# Minibinder variants against FAD assembly factor SdhE

Target, SdhE from Alphaproteobacteria: MQHSLETRKKRLRYRTNHTGIRETDVLMGGFVAEYGDSLDGEAIGALEDLLEGAHDPEILDWITGRHSIPERFRTSTMERIVKFVRERHSY

Starting minibinder: IEDELDELFTQLLDLADRKGPPGERLLESFHYERRPARRHGAPDSVKRRLYDRTMREAAVIRAQ

Co-folded model of the target and the binder:
């Protein structure tokens, strides 16, 4: 379990920069680039769940504030992403 | 099969680090082919074919 966190982070860095939507790449990839070294297992798991359970247009709508975030994705990590987006990208 | 695809993804990340552009191209191809299969809940047989083909291509790249 613990030895796979660095591997999981590496996969996340790739996935968040290759979402298929440039704006989502910028926002999600930017978050992971800035905070990636400090992400713990809970944050990594929350990001994995989000990427597995949602489509990129939905994620974009949530992190930019256009739509409310479903309860199953309302994590402290999601709140950090939303804050990062609002502070950095004027949404 | 999803665990196997995750392990393969990890192997492809390593391959890209070790082999450069050929590994990077295979990684990208795998990633963008896997994404619709995951998103639309493709049958396991479709995912197994992706796995098998990608493993064969990775082996070729490793041999170079």
């Amino acid at each position: 379990m613990q030895h796979s966190l660095e591997t999981r982070k590496k996969r996340l860095r790739y996935r968040t920069n290759h979402t298929g939507i440039r704006e989502t790449d910028v926002l999600m990839g930017g978050f992971v680039a800035e905070y990636g070294d400090s992400l713990d297992g809970e944050a990594i798991g929350a990001l994995e769940d989000l990427l597995e359970g949602a489509h990129d247009p939905e994620i974009l709508d949530w992190i930019t504030g256009r739509h409310s975030i479903p309860e199953r994705f309302r994590t402290s990590t999601m709140e950090r992403i939303v804050k990062f987006v609002r502070e950095r990208h004027s949404y | 099969i999803e665990d196997e695809l995750d392990e393969l993804f990890t192997q492809l990340l390593d391959l890209a680090d070790r082999k450069g552009p050929p590994g990077e191209r295979l990684l990208e191809s795998f990633h963008y082919e896997r994404r619709p299969a995951r998103r639309h809940g493709a049958p396991d047989s479709v995912k197994r074919r992706l796995y098998d083909r990608t493993m064969r291509e990775a082996a070729v790249i490793r041999a170079q």

All structures and binding outcomes described here were computed, not measured.

## The Arg11 and His18 contacts

By the model's reckoning, the Asp6Ser/Asp14Glu variant was a weaker binder than its parent, the starting design. Both mutations lay in the binder's first helix. Asp6 had hydrogen-bonded through its backbone to target Arg11, and serine also bonded to that arginine, while position 14 only grazed target Lys10 with either acid. Farther away, binder Tyr32 lost its hydrogen bond to the target's His18 backbone, and binder Arg38 fitted less closely against target Glu52. Removing a negative charge near Arg11 may have contributed.

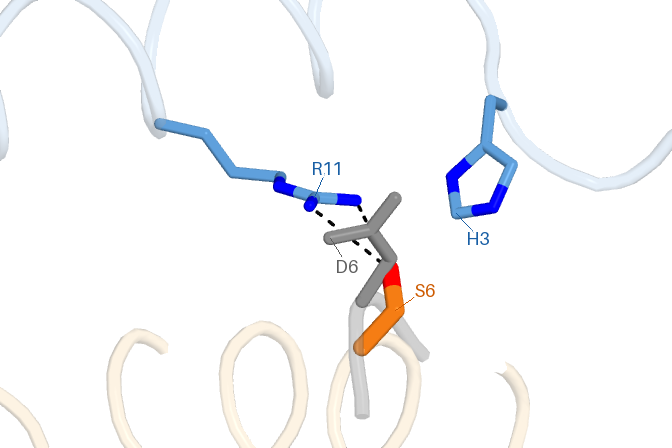
Asp6Ser near target His3 and Arg11, with the old side chain in gray, the new one in orange and target residues in blue. These views use one predicted model apiece and draw its polar contacts as dashes; some don't hold up in repeat predictions, and the text doesn't count them.

Tyr32Phe and Arg38Glu, both in the second helix, left predicted affinity about unchanged, and the parent was kept. Phenylalanine gave up the hydrogen bond to the target's His18 backbone but lay against both His18 and Gly20. Arg38 had formed a salt bridge with target Glu52 while sitting close to the like charge of target Arg15. Glutamate had neither interaction, so the loss and the relief may have offset each other.

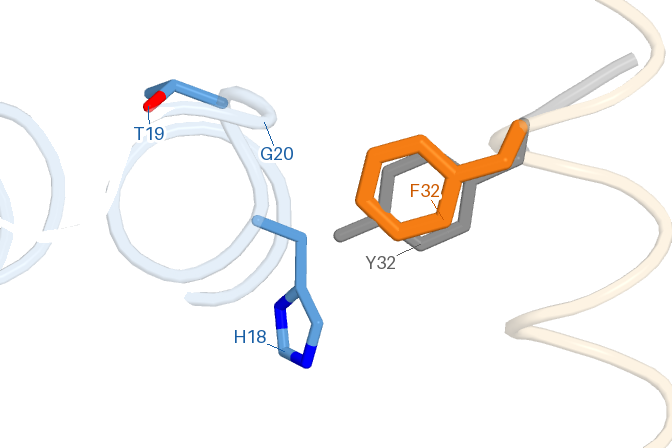
Tyr32Phe beside target His18, Thr19 and Gly20.

## The helical face around Lys10 and Tyr14

In silico, the affinity of the Asp17Leu/Leu27Val variant fell far below the parent's. Asp17, in the first helix, had paired with target Lys10, and Leu27, in the second, had rested against target Tyr14. The variant could not be placed reliably on the target. Leucine cannot form a salt bridge and valine has a shorter reach, but their effects could not be separated.

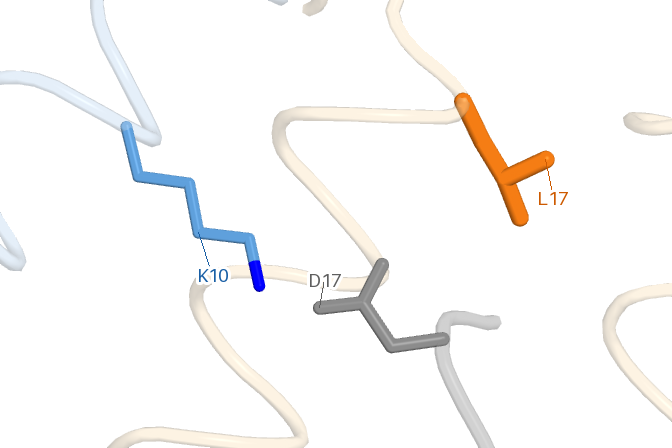
Asp17Leu near target Lys10, with the variant laid onto the parent's pose.

The model rated Phe9Tyr/Leu13Gln a much weaker binder than the parent and found no convincing arrangement for the complex. In the first helix, Phe9 had nestled among target Arg11, Tyr14 and Arg15, and Leu13 among Lys10, Arg11 and Tyr14. Long charged side chains have nonpolar stems, which together with a tyrosine ring can make a hydrophobic surface. Both mutations probably brought poorly accommodated polar groups onto it.

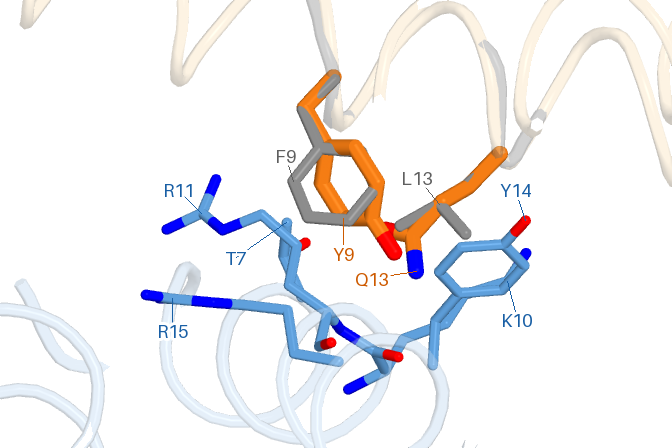
Phe9Tyr and Leu13Gln overlaid on the parent's pose, with target Thr7, Lys10, Arg11, Tyr14 and Arg15.

Leu13Ile with Arg39Leu lowered predicted affinity. Isoleucine, which branches closer to the backbone, still met target Lys10 and Tyr14 but no longer Arg11. In the second helix, Arg39 had leaned on target His55 and hydrogen-bonded to it, whereas leucine found no lasting partner. Binder Tyr32 also lost its hydrogen bond, so the cost may have been spread across the interface.

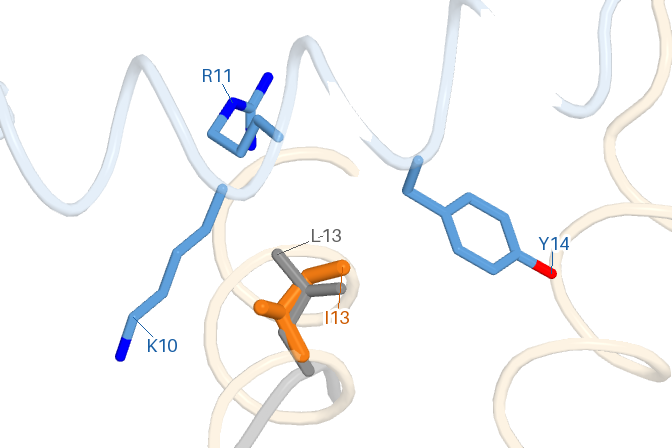
Leu13Ile with target Lys10, Arg11 and Tyr14.

Computed affinity declined for Phe9Gln/Arg38Asn, whose position on the target was uncertain. Glutamine removed the aromatic ring that had sat among target Arg11, Tyr14 and Arg15, and asparagine removed the charge that had paired with target Glu52. Since that salt bridge had been lost earlier without a net penalty, the ring was the likelier cause.

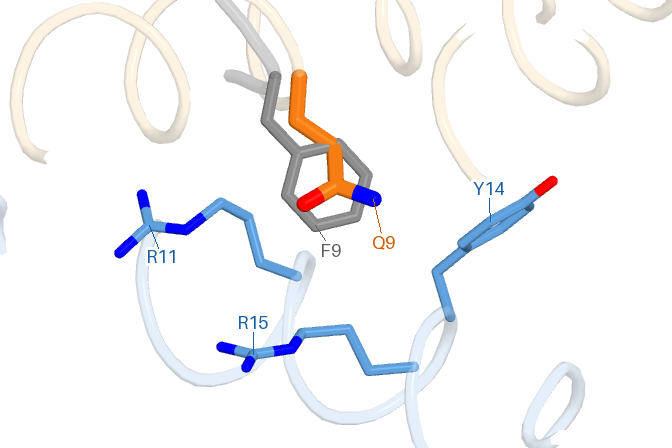
Phe9Gln with target Arg11, Tyr14 and Arg15.

According to the model, His31Thr/Arg39Asn bound more weakly than the parent. His31, in the second helix, had touched target Tyr14 and Arg15 and hydrogen-bonded to the His18 backbone. The smaller threonine reached only Tyr14. Asn39 merely brushed target His55, and binder Tyr32 came away from His18. The shorter side chains apparently loosened this helix's hold.

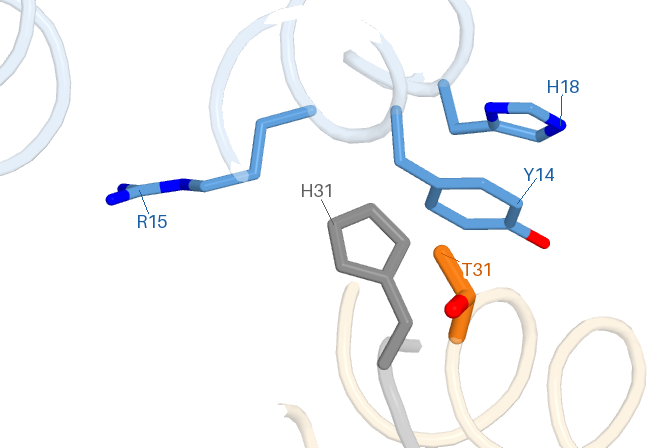
His31Thr with target Tyr14, Arg15 and His18.

Leu13Tyr with Arg39Asn sharply reduced predicted affinity and left no dependable model of the complex. Asn39 again replaced the arginine that had reached target His55. The preceding variant had carried it and still docked, which suggested that tyrosine was too bulky or polar for Leu13's place among target Lys10, Arg11 and Tyr14.

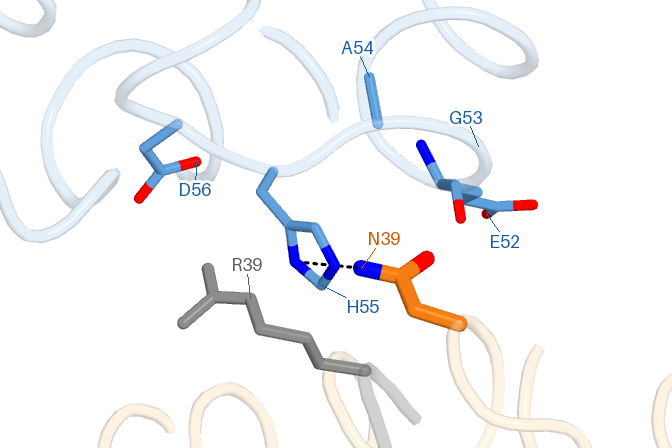
Arg39Asn beside the target stretch from Glu52 to Asp56, including His55.

## The His18–Gly20 loop and Asp56

In silico, Asp17Asn/Arg35Gln was on par with the parent, which stayed in place. Asn17 lost the salt bridge to target Lys10. In the second helix, Arg35 had hydrogen-bonded to the target's Thr19 backbone, whereas glutamine only skimmed His18, Thr19 and Asp56. Binder Arg39 also left target His55, while binder Asp6 drew closer to target Arg11. The lost polar contacts therefore seemed dispensable in this setting.

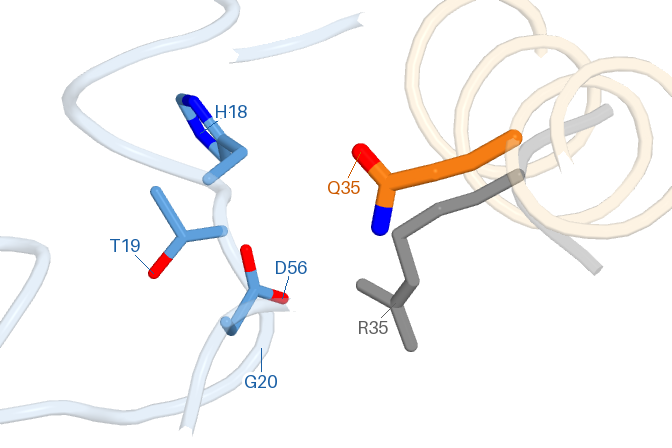
Arg35Gln with target His18, Thr19, Gly20 and Asp56.

By the model's reckoning, Tyr32Phe/Arg35Lys was a stronger binder, and it became the new parent. Phe32 again traded a hydrogen bond for a fit against target His18 and Gly20, where glycine's lack of a side chain lets a ring approach closely. Lys35 lay along target Thr19 and formed a salt bridge with Asp56 that arginine had not made. Either change, or both, could have supplied the gain.

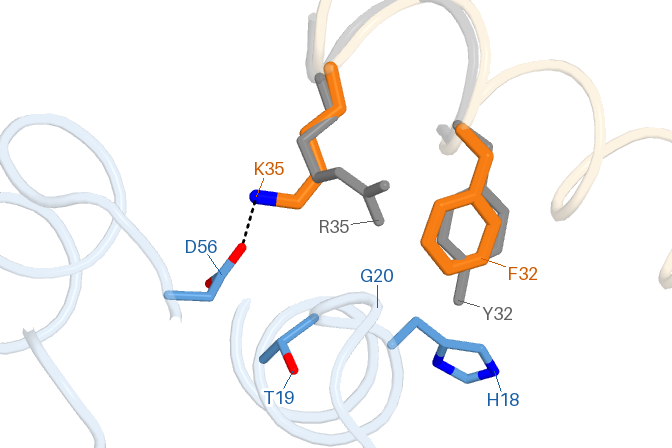
Arg35Lys and Tyr32Phe with target His18, Thr19, Gly20 and Asp56.

Phe32Tyr with Lys35Glu made little difference to predicted affinity and was not carried forward. Tyrosine touched target His18 but not Gly20, glutamate lost the contacts with target Thr19 and Asp56, and binder Arg39 lost its hydrogen bond to target His55. The contacts did not explain why this cost so little, and the result cautioned against crediting the previous gain to the Asp56 salt bridge alone.

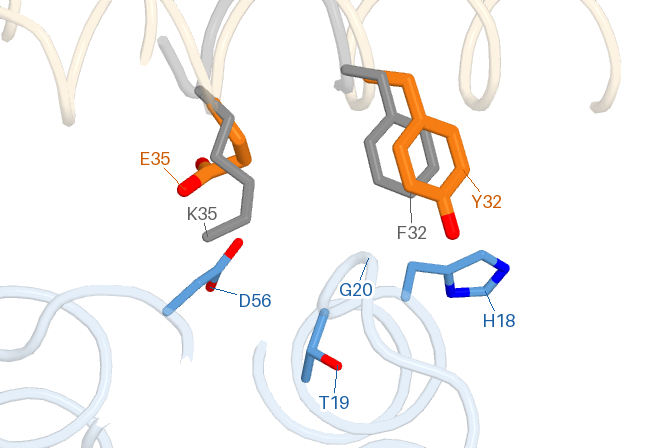
Phe32Tyr and Lys35Glu with target His18, Thr19, Gly20 and Asp56.

## From Tyr14 to the Glu52–Asp56 edge

Computed affinity dropped steeply for Phe9Met/Leu27Tyr, and no reliable binding geometry emerged. Both original residues had pressed against target Tyr14, one from each binder helix. Methionine is hydrophobic but lacks the flat face of Phe9, and tyrosine may have crowded the space that Leu27 had filled.

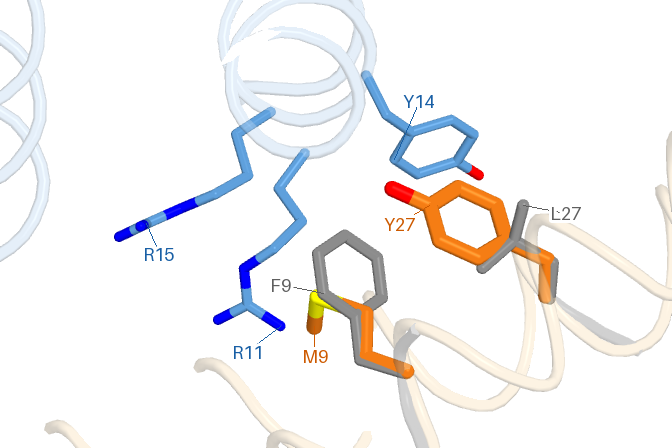
Phe9Met and Leu27Tyr superposed on the parent's pose, with target Arg11, Tyr14 and Arg15.

The model judged Arg34His/Arg38Lys a much stronger binder, and it became the parent. Position 34, in the second helix, made no persistent contact with the target before or after. Lys38 kept the salt bridge to target Glu52 without arginine's close approach to target Arg15. Keeping the attraction while shedding the repulsion was a plausible explanation, although His34 might have helped indirectly, for instance by thinning the helix's cluster of positive charges.

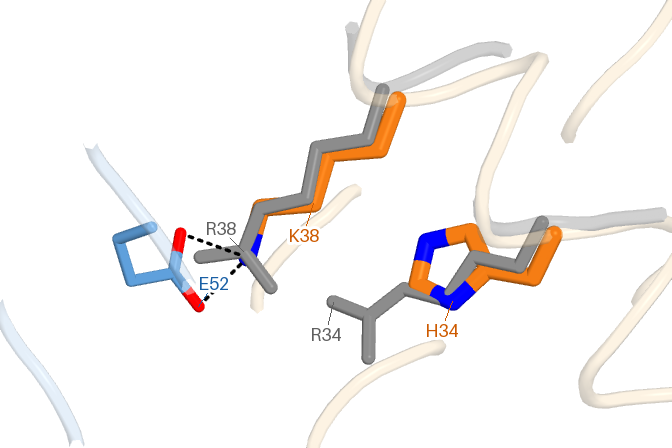
Arg38Lys and Arg34His, shown with target Glu52.

Asp17Trp with Phe32Leu greatly lowered predicted affinity. Tryptophan lost the salt bridge to target Lys10 and gained nothing in return, while leucine failed to hold target His18 and Gly20. Asparagine had been tolerated at position 17, so the missing charge seemed an insufficient explanation. The bulk at 17 or the absent ring at 32 probably mattered more.

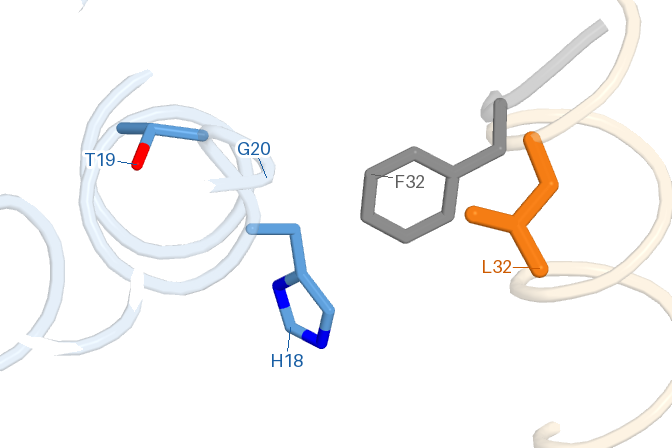
Phe32Leu with target His18, Thr19 and Gly20.

In silico, Asp6Arg/Phe9Tyr fell far short of the parent's affinity and could not be docked with confidence. In this parent, Asp6 formed a salt bridge with target Arg11 as well as its backbone hydrogen bond, so arginine would have set like charges together. Tyr9 added a hydroxyl to the ring lying among target Arg11, Tyr14 and Arg15. Both variants carrying Tyr9 fared badly, though neither tested it alone.

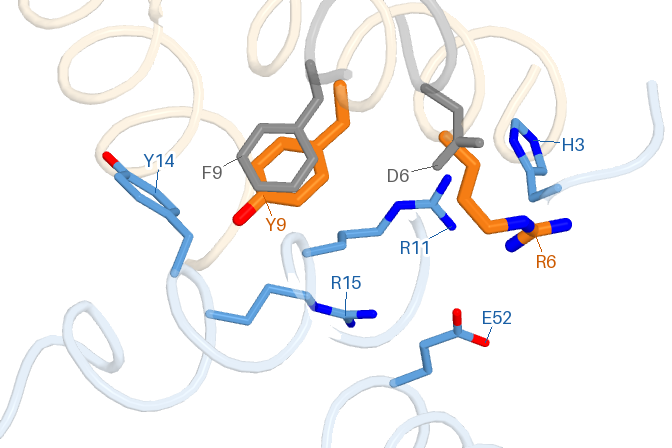
Phe9Tyr and Asp6Arg with target His3, Arg11, Tyr14, Arg15 and Glu52.

The Leu27Met/Phe32Lys variant was modelled as a far weaker binder than the parent. Methionine preserved the contact with target Tyr14, but lysine did not settle against target His18 or Gly20. As with Leu32, the pattern suggested that this loop favored a flat aromatic partner.

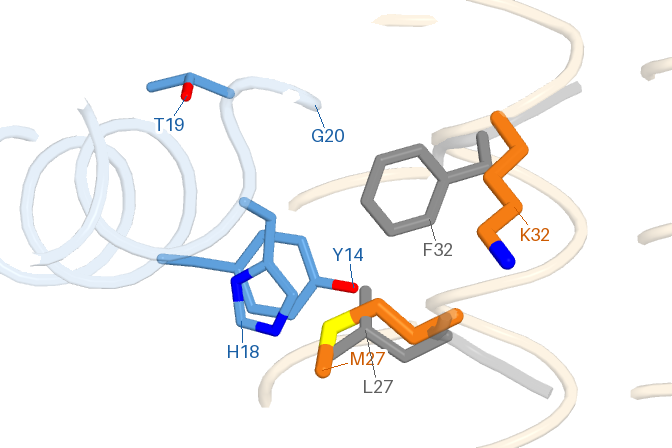
Leu27Met and Phe32Lys with target Tyr14, His18, Thr19 and Gly20.

Phe9Trp with Arg39Glu reduced predicted affinity. Tryptophan retained the contacts with target Arg11, Tyr14 and Arg15. Glu39 still touched target His55, but lost the hydrogen bond that Arg39 now made to the Ala54 backbone and put a negative charge near Asp56. Binder Lys35 also came close to target Arg15, and binder His31 fitted less closely against target His18. Charge repulsion was a likely contributor, though the larger ring could not be cleared.

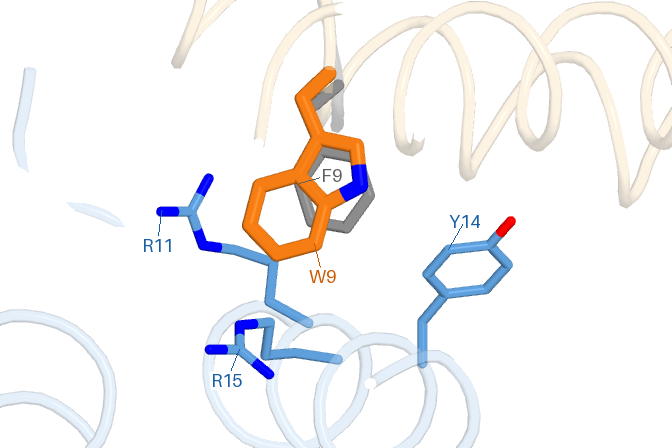
Phe9Trp with target Arg11, Tyr14 and Arg15.

The computed affinity of Glu7Lys/Glu28Asp was about level with the parent's, and neither mutation was adopted. Glu7, in the first helix, had only grazed target Met1, and lysine found no regular partner. In the second helix, Asp28 turned a faint contact with target Tyr14 into a hydrogen bond. That brought no net benefit, perhaps because water competes for bonds at an interface's rim.

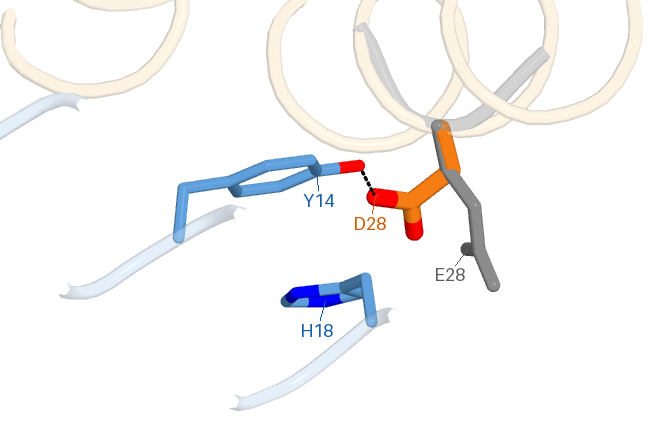
Glu28Asp with target Tyr14 and His18.

## The whole interface

The best design carried Tyr32Phe, Arg34His, Arg35Lys and Arg38Lys, all in the second helix. It was predicted to bind far better than the starting design, with a confidently modelled interface.

Final minibinder: IEDELDELFTQLLDLADRKGPPGERLLESFHFEHKPAKRHGAPDSVKRRLYDRTMREAAVIRAQ

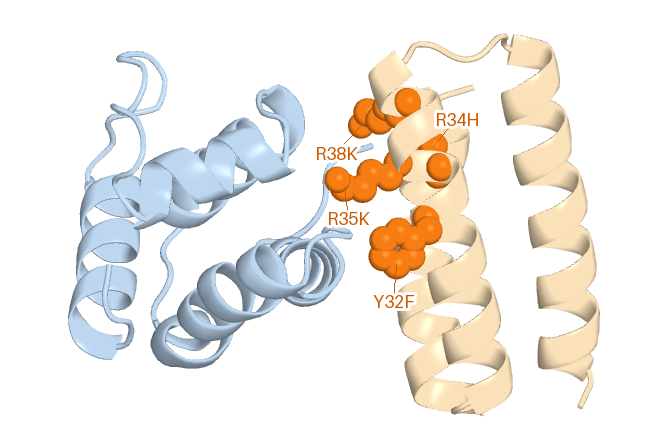
The final complex, with the target in pale blue, the binder in pale orange and the side chains that differ from the start as orange spheres.

Because mutations came in pairs, the preferences at individual positions remained inferences. The predictions favored a hydrophobic center, with binder Phe9, Leu13 and Leu27 gathered around target Tyr14 and the stems of Lys10, Arg11 and Arg15. Every variant that altered these positions scored worse, whether the replacement was polar, bulkier or differently shaped. Beside them, the favored residues were His31, linking target Tyr14 to the His18 backbone, and an aromatic ring at 32 against the His18–Gly20 loop.

Around that center, the predictions favored complementary charges: binder Asp6 and Asp17 facing target Arg11 and Lys10, Lys35 and Lys38 facing Asp56 and Glu52, and Arg39 reaching Ala54 and His55. Several of these salt bridges could be lost with little net change, so they appeared more negotiable than the center. The changes to avoid, on these predictions, were reshaping the contacts around target Tyr14, removing the ring at binder position 32, placing large hydrophobic residues at 17, and bringing like charges close to target Arg11, Arg15 or Asp56.